Engineer: The target is an HTH luxR-type domain-containing protein from unclassified Planctomycetota.

Target sequence: MVFSAKYWDYLKKCWHLTPREIQIAKLVCMGLDNSRIGKKTGISYNTVRAHLVNIFRKMGVKGKAGLILGFIEAIQKTKF

Starting antibody Fv, numbered sequentially along each chain: VH: QVQLVQSGAEVKKPGSSVKVSCKASGYTYISARMHWVRQAPGQGLEWIGYIFFSNGNTEYNQKFKDKATITADESTNTAYMELSSLRSEDTAVYYCARSFGLDAYWGQGTLVTVSS VL: DIQMTQSPSTLSASVGDRVTITCSASSSVDVLHWYQQKPGKAPKLLIYTADKLQSGVPARFSGSGSGTEFTLTISSLQPDDFATYYCHQSRNGVWTFGQGTKVEVK

Co-folded model of the target and the binder:
Amino acid sequence: MVFSAKYWDYLKKCWHLTPREIQIAKLVCMGLDNSRIGKKTGISYNTVRAHLVNIFRKMGVKGKAGLILGFIEAIQKTKF
Amino acid sequence: QVQLVQSGAEVKKPGSSVKVSCKASGYTYISARMHWVRQAPGQGLEWIGYIFFSNGNTEYNQKFKDKATITADESTNTAYMELSSLRSEDTAVYYCARSFGLDAYWGQGTLVTVSS
Amino acid sequence: DIQMTQSPSTLSASVGDRVTITCSASSSVDVLHWYQQKPGKAPKLLIYTADKLQSGVPARFSGSGSGTEFTLTISSLQPDDFATYYCHQSRNGVWTFGQGTKVEVK
């Protein structure tokens, strides 16, 4: 796991992500593509894509690389 | 340490416009937002809107949608807010505030006075 | 839109008093912050996520609450604590402030 469990609640709060959105973001951080994310979460590819658009908008990033970098920066800034 | 330095006080006539700047020093996080907040004399804090430095996307308080235009120049790490069609009730201190994660850093404020 | 109402609007207190300020939200708030503001100065973050103390803030400040009801407490008021206090929420980057509570010398 790229980040410890305590960071996921913090990251969710940083951008007000829904439970589904943080679940999908976790899988992005594990390197899964949208098809595999959909299989693992039991939702369609298109639904995964819709959630990612919302995550990117909330974080102000253009794609998965930006999502991952934003999470890394937030964790590095935190002083748990 | 992040510091936000705003442009100096402005005195403007009704009907004119003003552009306030806010320069951030230090590292700019990819998901950082620059917010603008207004405080009229003797009044509370009122959120105007924000911009992401990374992609220029904005969000506005509905009250200010036709009053304020927020822009940013990522290369100079500077955000701007332009206020149009100024009226006397636009007299206020205008703050920029940069948020990332659960932290926020505030500029010193810019007094904009609108009088005939 | 979420509405944030603070109580009281003004509070007269003496050094050493225990001060309690409440913030009530019209719907559930996940991320609530408390700010302190002194005349002519920008707001300063005191408490983040309802109950976590910002670095450099004295331990006499504390926060509590969840959902729609939140409290800021100053356990023993000091001269430096006479100021206006705001609760603040962020939802998808949209900020809402309470109307403020001015803590002034009795």
């Amino acid at each position: 796991m790229v980040f410890s469990a305590k960071y996921w609640d913090y990251l969710k709060k940083c951008w007000h992500l829904t439970p589904r959105e943080i679940q999908i973001a976790k899988l992005v951080c594990m390197g899964l593509d949208n098809s595999r994310i959909g299989k693992k979460t039991g939702i369609s590819y298109n639904t995964v894509r819709a959630h990612l658009v919302n995550i990117f908008r909330k974080m102000g990033v253009k794609g998965k690389a930006g999502l991952i970098l934003g999470f890394i920066e937030a964790i590095q800034k935190t002083k748990f | 340490q992040v510091q936000l330095v705003q442009s100096g006080a402005e005195v403007k006539k009704p009907g004119s416009s003003v552009k306030v700047s806010c320069k951030a020093s230090g590292y700019t996080y990819i998901s950082a937002r620059m917010h603008w907040v207004r405080q009229a004399p003797g009044q509370g804090l009122e959120w105007i809107g924000y911009i992401f430095f990374s992609n220029g996307n904005t969000e506005y308080n509905q009250k200010f949608k036709d009053k304020a235009t927020i822009t940013a120049d990522e290369s100079t790490n500077t955000a701007y807010m332009e206020l149009s069609s100024l009226r006397s009730e636009d007299t206020a201190v205008y703050y920029c505030a940069r948020s990332f994660g659960l932290d926020a850093y505030w500029g010193q404020g810019t007094l904009v006075t609108v009088s005939s | 839109d979420i509405q944030m109402t603070q109580s009281p609007s003004t509070l007269s207190a003496s050094v050493g008093d225990r001060v309690t300020i409440t913030c009530s939200a019209s719907s559930s708030v996940d991320v609530l912050h408390w700010y302190q503001q002194k005349p002519g100065k920008a707001p300063k973050l005191l408490i983040y996520t309802a109950d976590k103390l910002q670095s450099g803030v004295p331990a006499r400040f504390s926060g509590s609450g969840s959902g729609t009801e939140f409290t800021l407490t100053i356990s023993s008021l000091q001269p430096d604590d006479f100021a206006t206090y705001y609760c603040h929420q962020s939802r998808n980057g949209v900020w809402t402030f309470g109307q403020g509570t001015k803590v002034e010398v009795k």

Analyst: All structures here are computed models, and all binding outcomes are predictions drawn from them.

Engineer: What happens to binding with VH F52→L?

Analyst: It is predicted to fall sharply. In CDR-H2, F52 rests against target M59 and G60, where a helix gives way to a loop. With leucine, no reliable complex emerges. A flat ring probably covers the exposed backbone at glycine better than a branched chain. The starting design stays as the template.

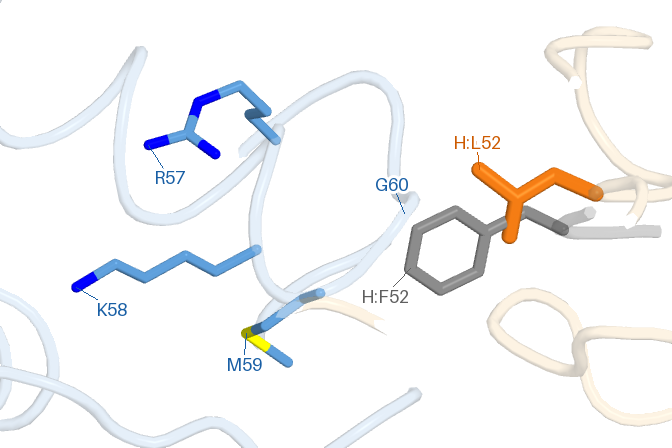
VH F52→L near target M59 and G60, with the old side chain gray, the new one orange and target residues blue. Only one of the repeated predictions is pictured each time, with dashes for its possible hydrogen bonds; only those that persist from model to model count as bonds in the text.

Engineer: Is VH Y29→V with VH G101→Y an upgrade?

Analyst: No, it's a large predicted downgrade, with no trustworthy pose. Y29 in CDR-H1 lies against target E73 and K77, while G101 in CDR-H3 grazes Y10 and C14. Valine may be too short or tyrosine too bulky, but this candidate can't separate them. Neither is kept.

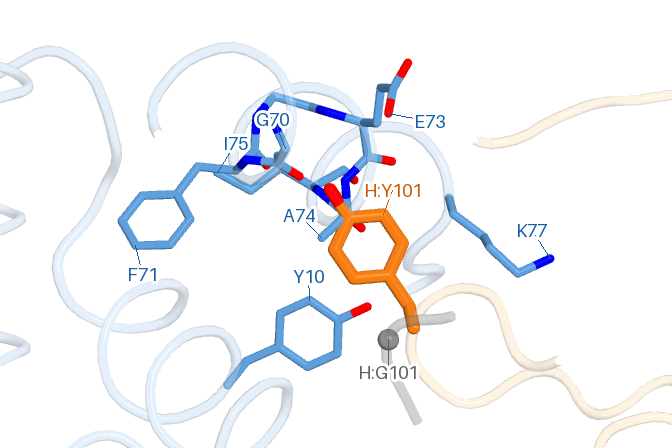
VH G101→Y, laid onto the earlier design's pose, near target Y10, E73, A74 and K77.

Engineer: With VL R91→N, would binding suffer?

Analyst: No, it is predicted to improve. R91 in CDR-L3 leans on target H16, whereas asparagine only brushes it, and VH Y105 loses its hydrogen bond to target K77. Those contacts don't explain the gain, though shedding a positive charge may help against this lysine-rich target. N91 enters the template.

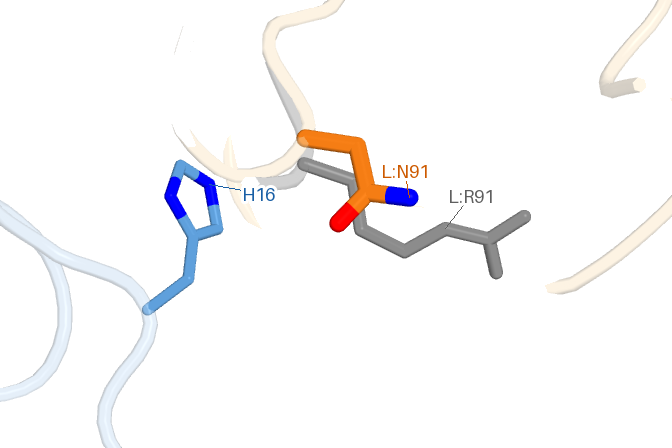
VL R91→N beside target H16.

Engineer: Does VL N92→D gain or lose affinity?

Analyst: It gains predicted affinity. N92 sits against target H16 and K58, with a backbone hydrogen bond to H16. Aspartate gives up H16, keeps K58 and forms a salt bridge with R57. Charge pairing at almost unchanged size is the likely benefit, and D92 is carried forward.

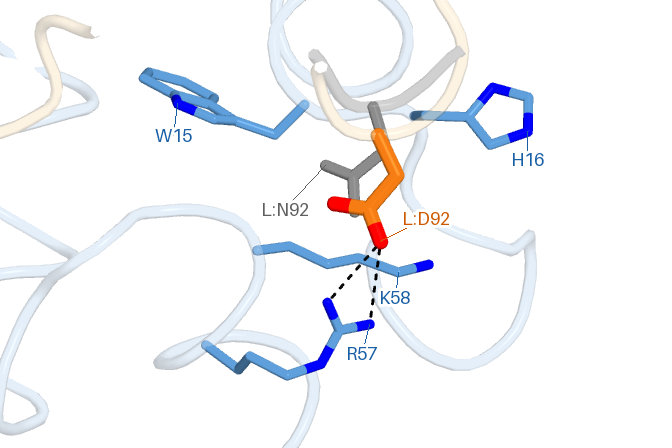
VL N92→D among target H16, R57 and K58.

Engineer: What does VH Y27→Q do to binding?

Analyst: It likely stays put. Y27 in CDR-H1 lies against target E73 and hydrogen-bonds to it, while glutamine makes no lasting contact. That interaction seems dispensable, perhaps because neighboring residues also hold E73. The template keeps Y27.

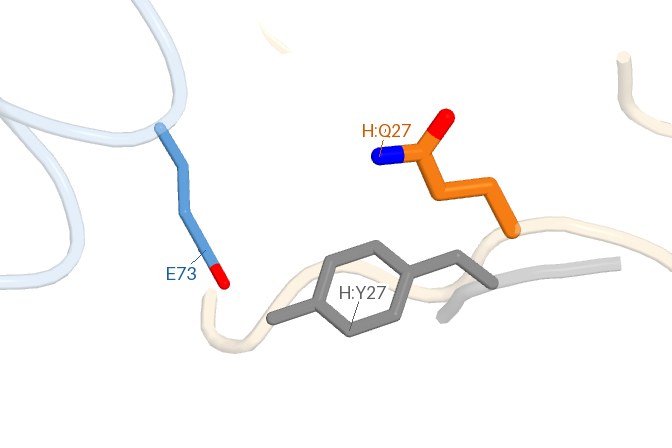
VH Y27→Q beside target E73.

Engineer: Is VH Y105→R with VL Y48→Q a step up?

Analyst: Yes, it's a predicted upgrade. Y105 in CDR-H3 only skims target K77, and arginine has no stable contact. VL position 48, in the framework, has none before or after. The contacts leave the gain unexplained, and neither mutation can claim it alone. Both join the template.

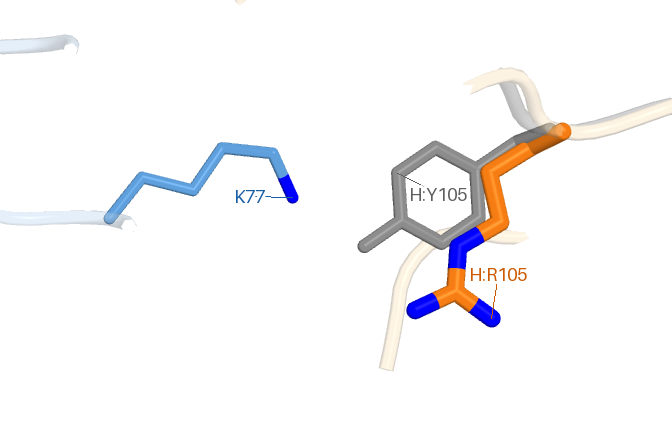
VH Y105→R near target K77.

Engineer: Would VL Q48→Y, N91→Y and D92→N together hurt binding?

Analyst: Yes, modeled binding suffers badly. Position 48 stays off the target, and Y91 presses on target H16, which asparagine only brushed. N92 keeps K58 but loses the salt bridge to R57. That loss is a plausible cause, although the other mutations may contribute. The template stands.

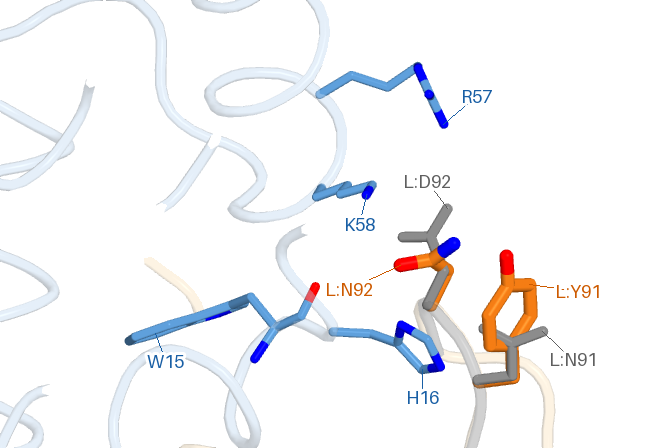
VL D92→N and N91→Y near target H16, R57 and K58.

Engineer: Does affinity rise or fall with VH A32→Y, VH F53→L and VL S55→Q?

Analyst: It is expected to rise. These sit in CDR-H1, CDR-H2 and CDR-L2, and none steadily touches the target before or after. Nearby, VH S31 gains a hydrogen bond to the target G60 backbone and leaves W15. VH F100 picks up W15 and leaves K77, while VH I30 leaves V61. The loops may be settling differently, but no single mutation can be credited. All three are kept.

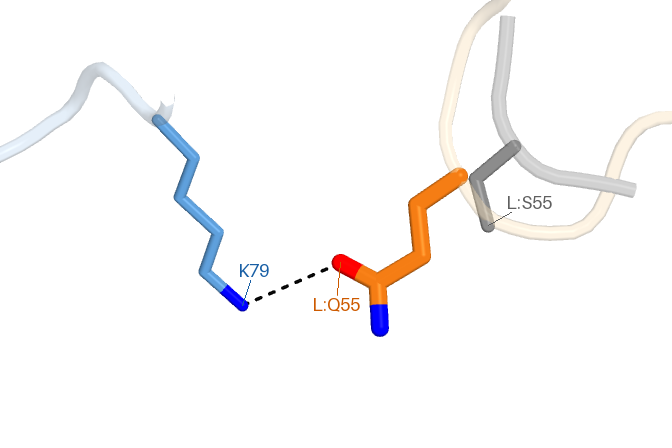
VL S55→Q near target K79.

Engineer: What happens with VH Y29→F plus VH S31→G?

Analyst: Binding likely goes down. In this template, Y29 rests on target E73 and hydrogen-bonds to K77; phenylalanine, lacking the hydroxyl, shifts to L69 and G70. S31 hydrogen-bonds to the backbone of M59 and G60, which glycine hardly reaches, and VH S54 loses its bond to G60. New contacts, including a hydrogen bond from VH Y32 to E73, apparently don't compensate. Either mutation could be responsible, and both are dropped.

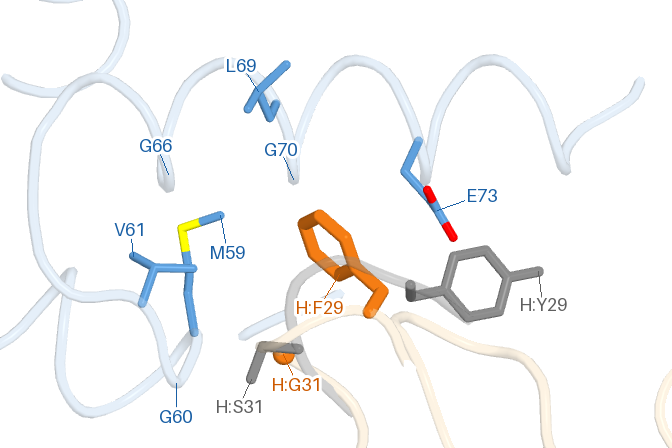
VH Y29→F and S31→G near target M59, G60, L69, G70 and E73.

Engineer: Is VH R33→Y an improvement on the template?

Analyst: No, it's a steep predicted downgrade, with no dependable pose. R33 in CDR-H1 hydrogen-bonds to the backbone of target K58. Arginine's long, flexible donor suits carbonyls exposed at a helix end, and a rigid tyrosine probably can't substitute. R33 stays.

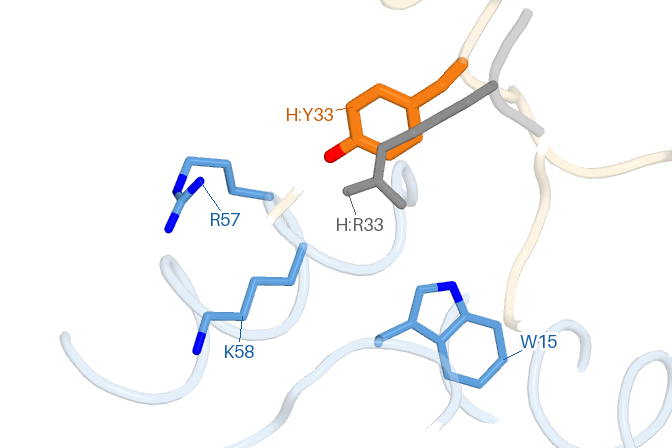
VH R33→Y near target W15, R57 and K58.

Engineer: Would binding suffer with VH F52→D?

Analyst: Yes, heavily, according to the prediction. As with leucine, no credible complex forms. Aspartate removes the ring from target M59 and G60 and would put a charge near backbone carbonyls. Since a hydrophobic and an acidic replacement both fare poorly, the ring itself seems important, and it remains.

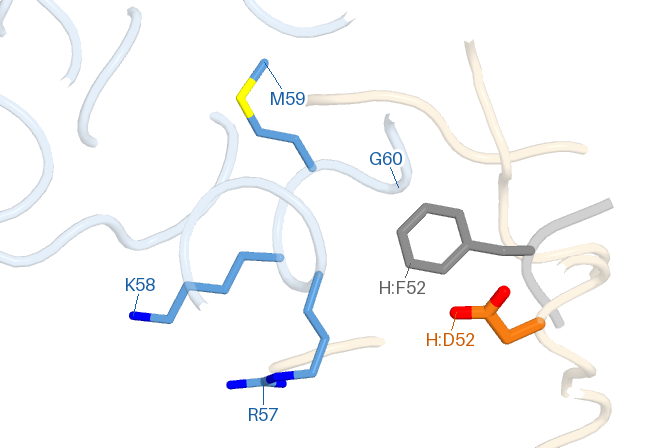
VH F52→D near target M59 and G60.

Engineer: Does VH S31→N with VH S54→Y gain or lose affinity?

Analyst: It loses a great deal of predicted affinity. N31 keeps the hydrogen bond to the target G60 backbone but not to M59. In CDR-H2, tyrosine gives up S54's bond to G60 and finds no lasting partner. VH F100 gains contact with G70, but this turn seems to prefer small side chains. The blame can't be divided, and both serines stay.

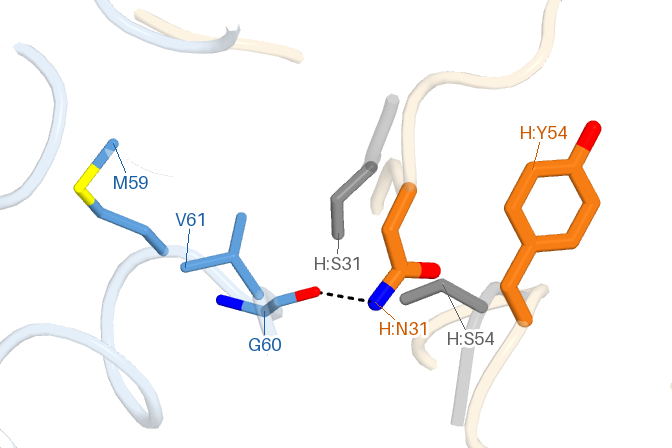
VH S31→N and S54→Y near target M59, G60 and V61.

Engineer: What happens to binding with VH S31→L alone?

Analyst: It likely drops a long way. Leucine can't make serine's hydrogen bonds to the target M59 and G60 backbone, and only grazes G60 and V61. VH F100 regains K77, evidently to little effect. This isolates position 31 and suggests it needs a small polar group. The template is unchanged.

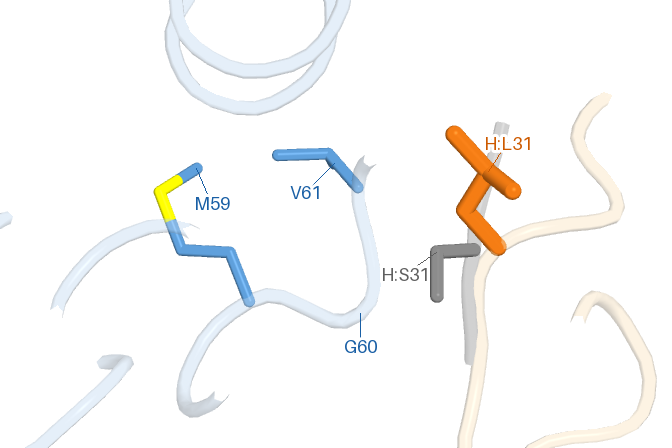
VH S31→L near target M59, G60 and V61.

Engineer: Is VL D92→Q an upgrade?

Analyst: No, it's a major predicted downgrade. Glutamine loses the salt bridge to target R57 and the contact with K58, settling against H16 with a backbone hydrogen bond. Both neutral amides trail aspartate here, which points to the negative charge. D92 stays.

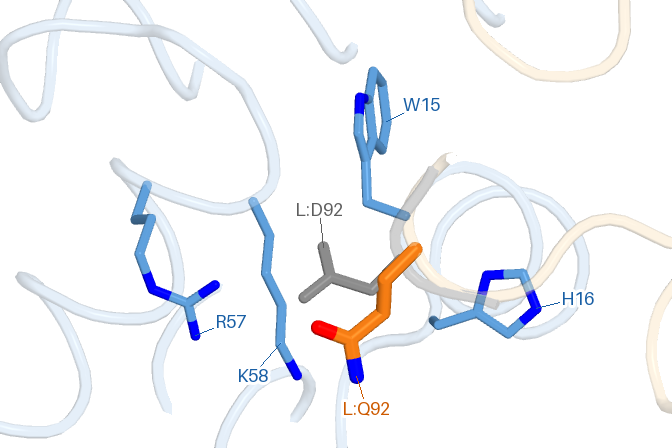
VL D92→Q among target H16, R57 and K58.

Engineer: If VH Y29→L were made, would binding weaken?

Analyst: Yes, it is predicted to weaken. Leucine still rests on target E73 but can't hydrogen-bond to K77. Tyrosine's reach and hydroxyl probably both help, so Y29 is retained.

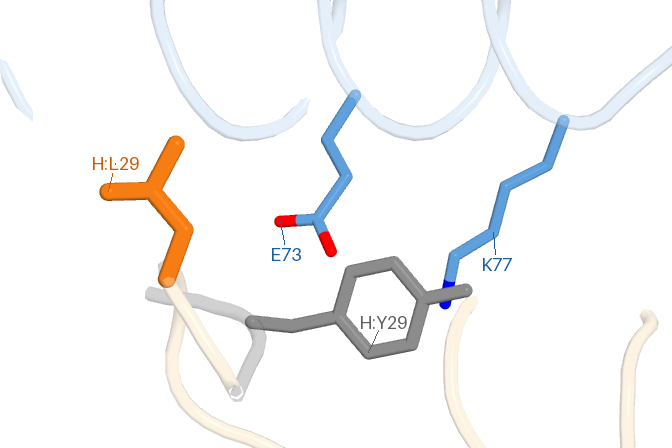
VH Y29→L beside target E73 and K77.

Engineer: Which design comes out best overall?

Analyst: The one carrying VH A32→Y, F53→L and Y105→R with VL Y48→Q, S55→Q, R91→N and N92→D. It is predicted to bind far better than the start, and its interface is modeled with confidence.

Final sequence: VH: QVQLVQSGAEVKKPGSSVKVSCKASGYTYISYRMHWVRQAPGQGLEWIGYIFLSNGNTEYNQKFKDKATITADESTNTAYMELSSLRSEDTAVYYCARSFGLDARWGQGTLVTVSS VL: DIQMTQSPSTLSASVGDRVTITCSASSSVDVLHWYQQKPGKAPKLLIQTADKLQQGVPARFSGSGSGTEFTLTISSLQPDDFATYYCHQSNDGVWTFGQGTKVEVK

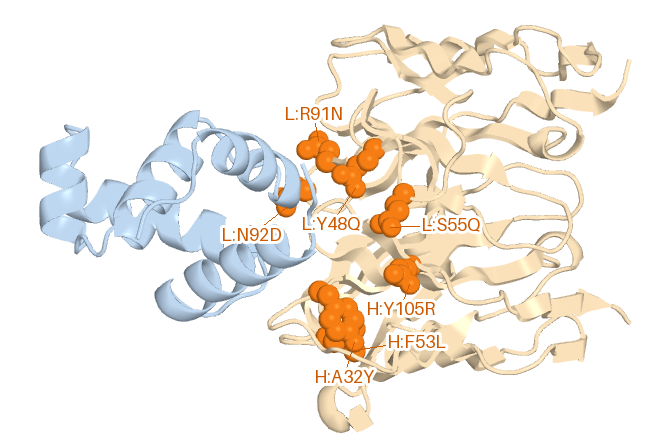
The whole final complex, with the target pale blue, the binder pale orange and side chains that differ from the start as orange spheres.

Engineer: What does this target want from a binder?

Analyst: Along the target backbone from K58 to G60, the predictions favor arginine at VH 33, an aromatic ring at VH 52 and serine at VH 31. Serine at VH 54 also bonds there, though it was never changed alone. They favor aspartate at VL 92 for target R57, asparagine over arginine at VL 91 beside H16, and tyrosine at VH 29 for E73 and K77. VH 27 is more forgiving.

Other modeled contacts remain untested, including VH I30 on target E73, VH F100 on W15, E73 and A74, VH L102 on Y10, K13 and C14, and VL K52 on T78 and K79.

The predictions argue against a bulky hydrophobic residue at VH 31, removing the ring at VH 52, replacing VH R33 with tyrosine, or neutralizing VL D92.